Client: The target is the phosphocarrier protein HPr from Bacillota, and the site is a mostly helical face with an adjoining loop.

Target sequence: MEKVFTIKNPAGLHARPATLLVQKASSFPGEITLVKGDKTVNAKSIMGVMSLGIRQGDQVTVVTSGEKEEEALNAIGEILESVLE

Starting nanobody: ELQLVESGGGLVQAGGSLTVSCAASGRLFNLYEVAWSRQAPGKERELVAGILEDGSLNYADTVKGRFTISRDNAKNTLYLQMNSLKPEDTAMYYCAAALVPEDPGGDLLLYWGQGTQVTVSG

How do they meet?

Consultant: Every structure and binding change here is a computed prediction, not a measurement. Numbering runs sequentially along each chain. The binder's E33, in CDR1, hydrogen bonds to target S45 and the backbone of I46 and M47. Binder A35, L47 and L52 surround target M47, while CDR3 rests against target V22, S27 and I46.

Client: How would you describe the impact of L110V on binding?

Consultant: Negative, the model predicts. This CDR3 leucine only grazes target T19 and M47, yet with the shorter valine the candidate has no reliable pose. Such light contacts don't explain the loss.

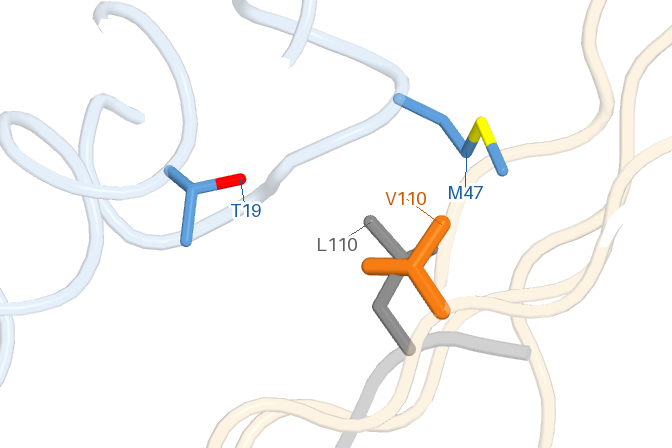
L110V beside target T19 and M47, with the old side chain gray, the new one orange and target residues blue. Dashes in these pictures mark polar contacts in a single prediction; the description keeps to bonds found in a majority of the models.

Client: Would E33M be preferred over the baseline for engaging the target?

Consultant: No, the baseline is predicted to bind far better. Methionine has similar reach but cannot reproduce glutamate's hydrogen bonds to target S45, I46 and M47, which may be why no convincing pose emerges.

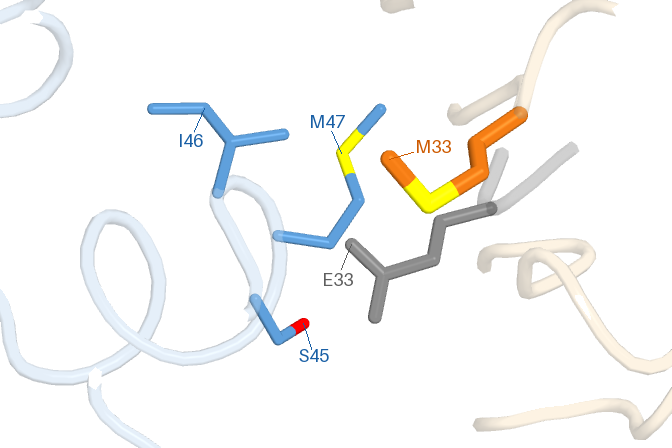
E33M with target S45, I46 and M47.

Client: Gain, loss or no change from A98W+G105Y?

Consultant: A large predicted loss. In CDR3, A98 sits against target I46 and G105 skims target S26 and S27. With two aromatics there, the placement becomes uncertain. Crowding is plausible, but neither mutation can be blamed alone.

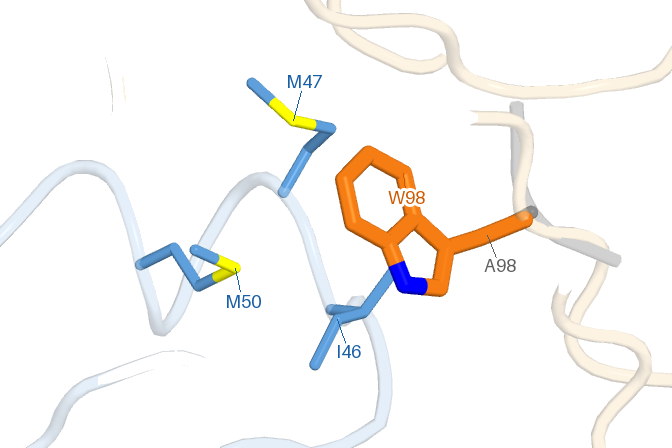
A98W with target I46, M47 and M50.

Client: What impact does L31S+D107P+L109Q have?

Consultant: Negligible, by prediction. Binder positions 31 in CDR1 and 109 in CDR3 make no lasting contact before or after, and 107 only brushes target Q23 either way. Binder L108 picks up target Q23 and I46 as A98 releases I46. The starting design remains the baseline.

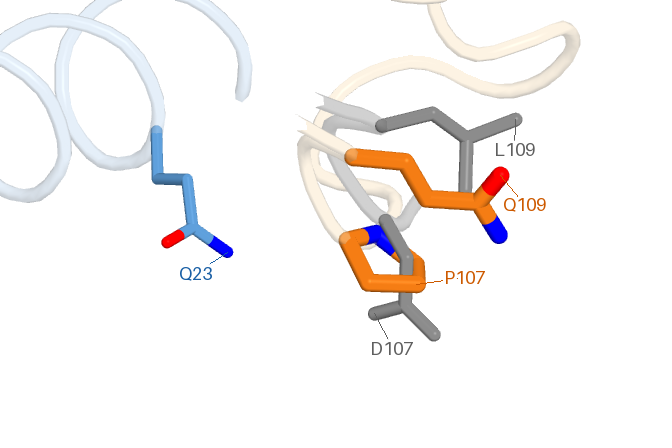
D107P and L109Q with target Q23.

Client: Would A96W be preferred over the baseline?

Consultant: No, neither is expected to bind better. This CDR3 alanine hardly reaches target M47, whereas tryptophan lies against I46, M47 and M50. However, the pose shifts: binder Y32 and E44 gain contacts while A35, L47 and L52 lose some. The trade seems to cancel out, and the mutation is not kept.

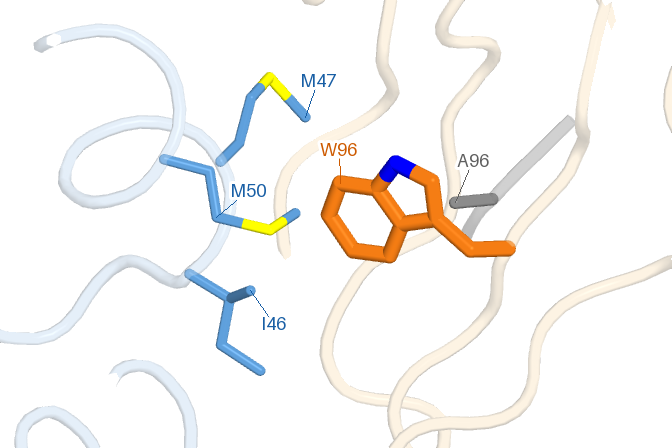
A96W with target I46, M47 and M50.

Client: Gain, loss or no change from L108N?

Consultant: No real change is predicted. Leucine at this CDR3 position leans on target V22, and asparagine on target T19 instead. A hydrophobic side chain appears optional here, though the baseline retains it.

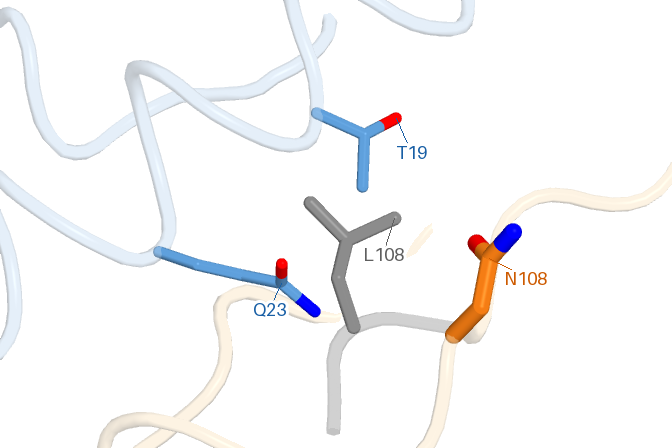
L108N with target T19 and Q23, the old binder laid onto the new pose.

Client: How would you describe the impact of E33R?

Consultant: Strongly negative, the model suggests. Arginine reverses the charge and offers hydrogen bond donors where the backbone of target I46 and M47 probably needs an acceptor. As with methionine, no dependable pose results, pointing to the missing carboxylate as the shared problem.

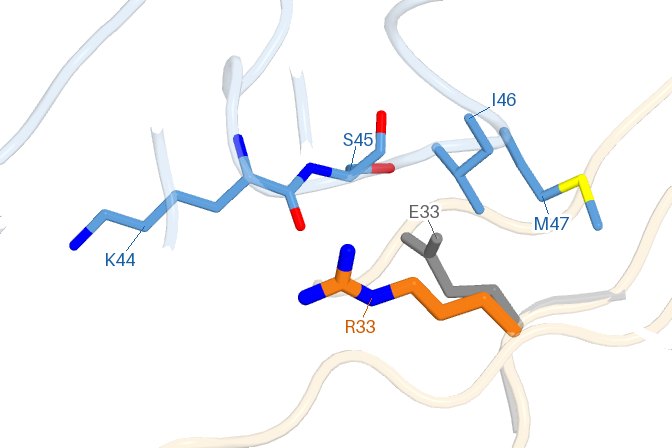
E33R with target K44, S45, I46 and M47, the variant laid onto the earlier pose.

Client: Would G106L be preferred for engaging the target?

Consultant: Yes, it is predicted to bind better. The CDR3 glycine just brushes target Q23, whereas leucine hydrogen bonds to it through its own backbone. Binder V100 gains contact with target I46, and L108 with target Q23 and I46. Leucine is less flexible than glycine, so it may help by shaping the loop. This candidate becomes the baseline.

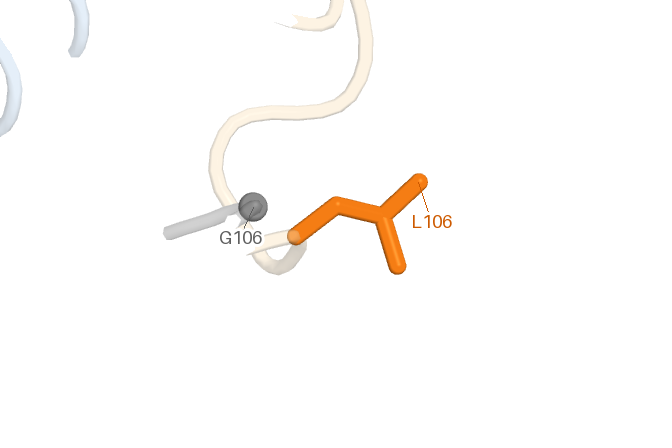
G106L, the old binder laid onto the new pose, with no target residue close enough to draw.

Client: Gain, loss or no change from E33V+N58S?

Consultant: A large computed loss. Valine cannot make E33's side-chain hydrogen bonds, and serine shortens the CDR2 residue that bonds to target S51. The candidate cannot be placed with confidence. The other E33 replacements make valine the suspect, although this pair doesn't isolate it.

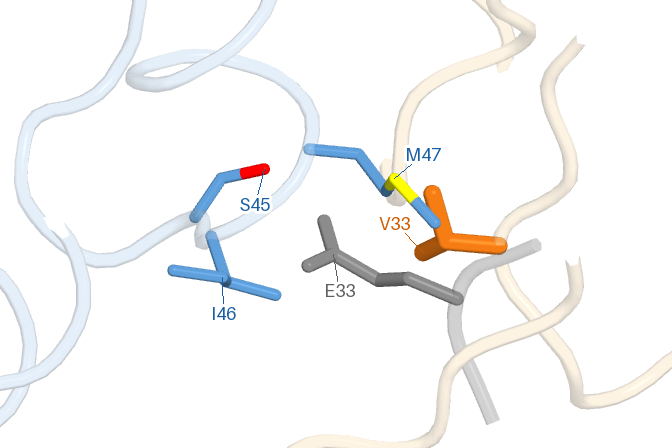
E33V with target S45, I46 and M47.

Client: What is the impact of L52N+S56Q on binding?

Consultant: Positive, the model predicts. In CDR2, position 52 moves from target M47 and G48 to the polar S45. S56 has no lasting contact, but the longer glutamine hydrogen bonds to N42 on a target strand, a pairing that suits two amides. The pose shifts, bringing binder A96 and A98 onto target M47 and costing N58 its bond to target S51. Both mutations join G106L in the baseline.

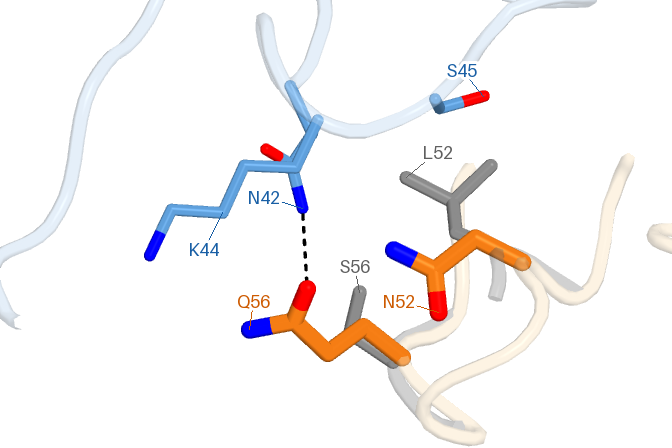
L52N+S56Q with target N42, K44 and S45, the old binder laid onto the new pose.

Client: Would A35S be preferred over that baseline?

Consultant: No, their predicted binding is about equal. Either small CDR1 side chain fits against target M47, although binder A96 loses its contact there. The hydroxyl brings no evident benefit, and alanine stays.

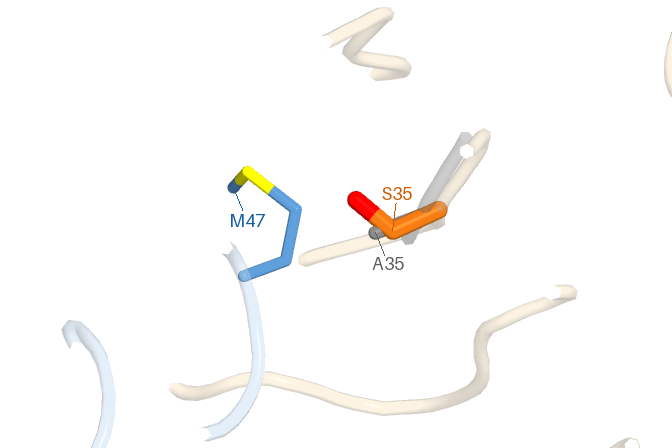
A35S with target M47.

Client: Gain, loss or no change from Q56S+V100I+D107P?

Consultant: A loss, predicted to be large. Serine gives up the bond to target N42, binder position 100 slides from target Q23 and I46 to V22, and P107 merely grazes target Q23. In the shifted pose, binder A96 and A98 leave target M47, and P101 loses its backbone bond to target Q23. New contacts elsewhere apparently don't compensate, but no single mutation is isolated.

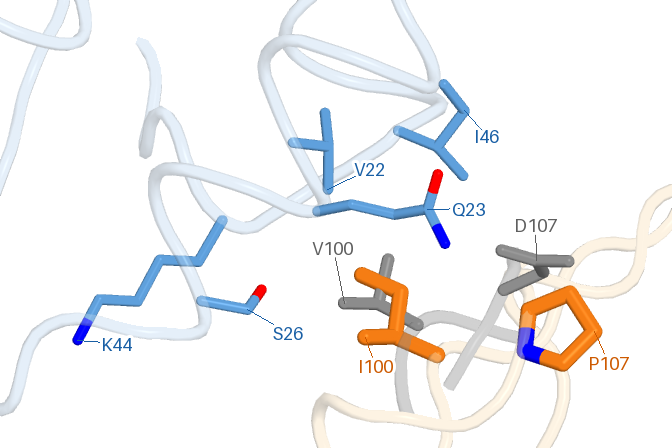
V100I and D107P with target V22, Q23, S26, K44 and I46, the old binder laid onto the new pose.

Client: How would you describe the impact of P104L?

Consultant: Negligible, as modelled. Leucine turns this CDR3 position's glancing contact with target Q23 into closer packing, but a greasy side chain against a polar residue may earn little. The baseline keeps proline.

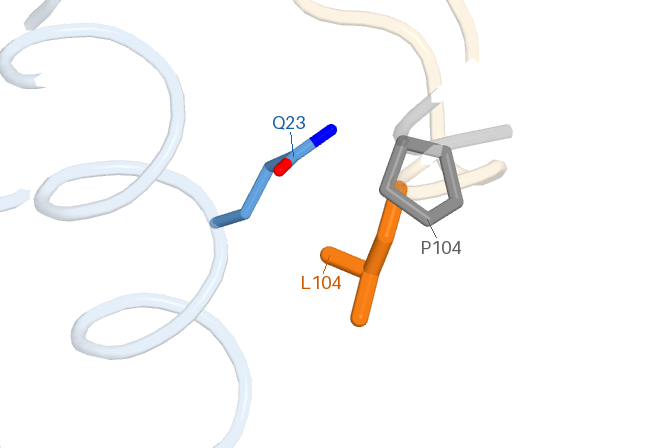
P104L with target Q23.

Client: Would N52L be preferred over the baseline?

Consultant: No, the baseline is expected to bind far better. Leucine leaves target S45 and returns to M47 and G48. The pose moves, binder Q56 loses its bond to target N42, and A96 and A98 come off target M47. In this setting, asparagine seems to support the orientation that lets Q56 reach its partner.

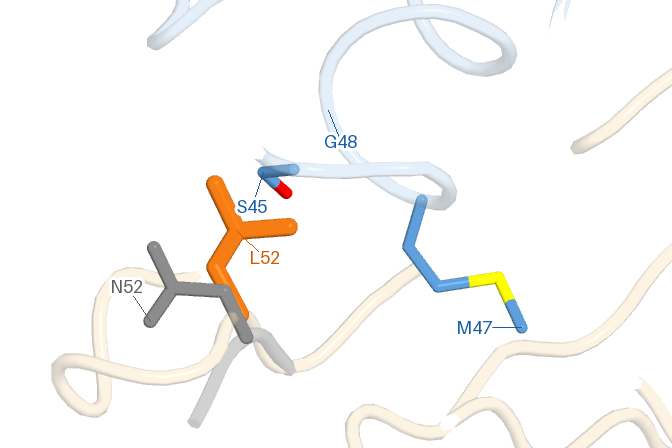
N52L with target S45, M47 and G48, the old binder laid onto the new pose.

Client: Gain, loss or no change from A98I+V100L?

Consultant: A large predicted loss. In CDR3, I98 adds target I46 to its M47 contact, while L100 keeps target Q23 and trades I46 for T19 and V22. However, binder Q56 loses target N42, and A96 loses target M47. The combined bulk may disturb the fit elsewhere.

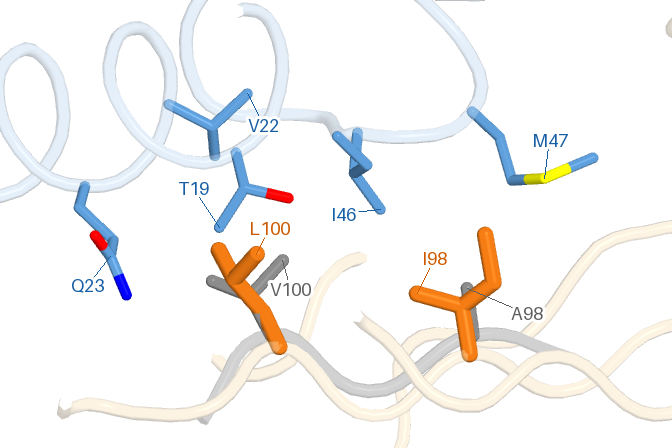
A98I+V100L with target T19, V22, Q23, I46 and M47.

Client: What impact does F29D+N52L+D107P have?

Consultant: Positive, by prediction, so all three are kept. Position 29 in CDR1 makes no lasting contact either way. The pose shifts, and P107 settles against target A15 and R16, where aspartate has no steady partner. L52 now lies on target K44 and S45, and Q56 retains its bond to target N42. Binder Y32 gains hydrogen bonds to target S26 and the V22 backbone, while L47, A98 and V100 shed some contacts.

Since N52L alone fares badly, and D107P also appears in neutral and losing candidates, the benefit probably depends on the combination.

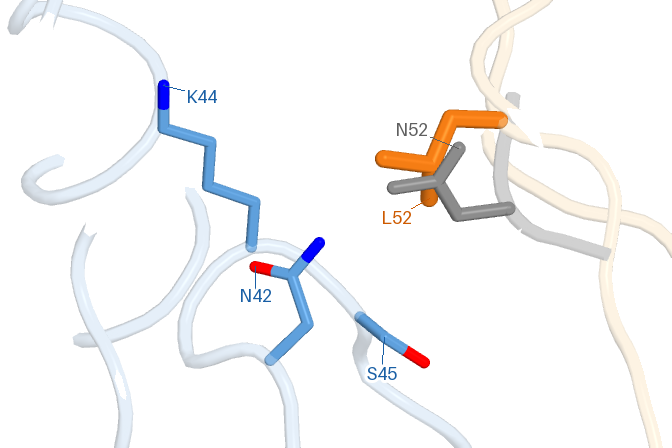
N52L with target N42, K44 and S45.

Client: Which design ranks best overall?

Consultant: That candidate, which differs from the start by F29D+S56Q+G106L+D107P. It is predicted to bind far better than the start, with a confidently modelled interface.

Its sequence: ELQLVESGGGLVQAGGSLTVSCAASGRLDNLYEVAWSRQAPGKERELVAGILEDGQLNYADTVKGRFTISRDNAKNTLYLQMNSLKPEDTAMYYCAAALVPEDPGLPLLLYWGQGTQVTVSG

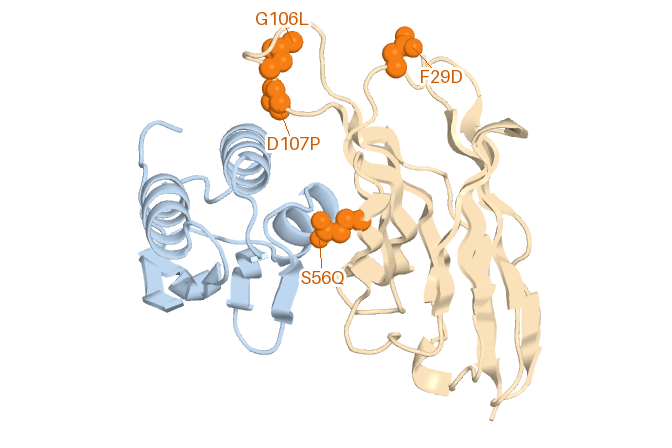
The final complex, with the target pale blue, the binder pale orange and side chains that differ from the start as orange spheres.

Client: What does this target want from a binder?

Consultant: The predictions favor glutamate at binder position 33, bonding to target S45 and the I46 and M47 backbone. They favor a hydrophobic surround for target M47, made of small A35 and A96 with framework L47 and W112, while binder Y32, L108 and L110 cover target I46.

Polar contacts extend that core: binder Q56 reaches target N42, and Y32 bonds to target S26 and the backbone of V22 and K44. Position 52 does best beside target S45, with asparagine or leucine depending on the other mutations. In CDR3, leucine is favored over glycine at 106, and P107 suits the final pose.

Avoid replacing E33, shortening L110 to valine, or enlarging A98 together with V100 or G105. Be wary of any change that pulls Q56 from target N42, and don't expect extra packing alone to improve predicted binding.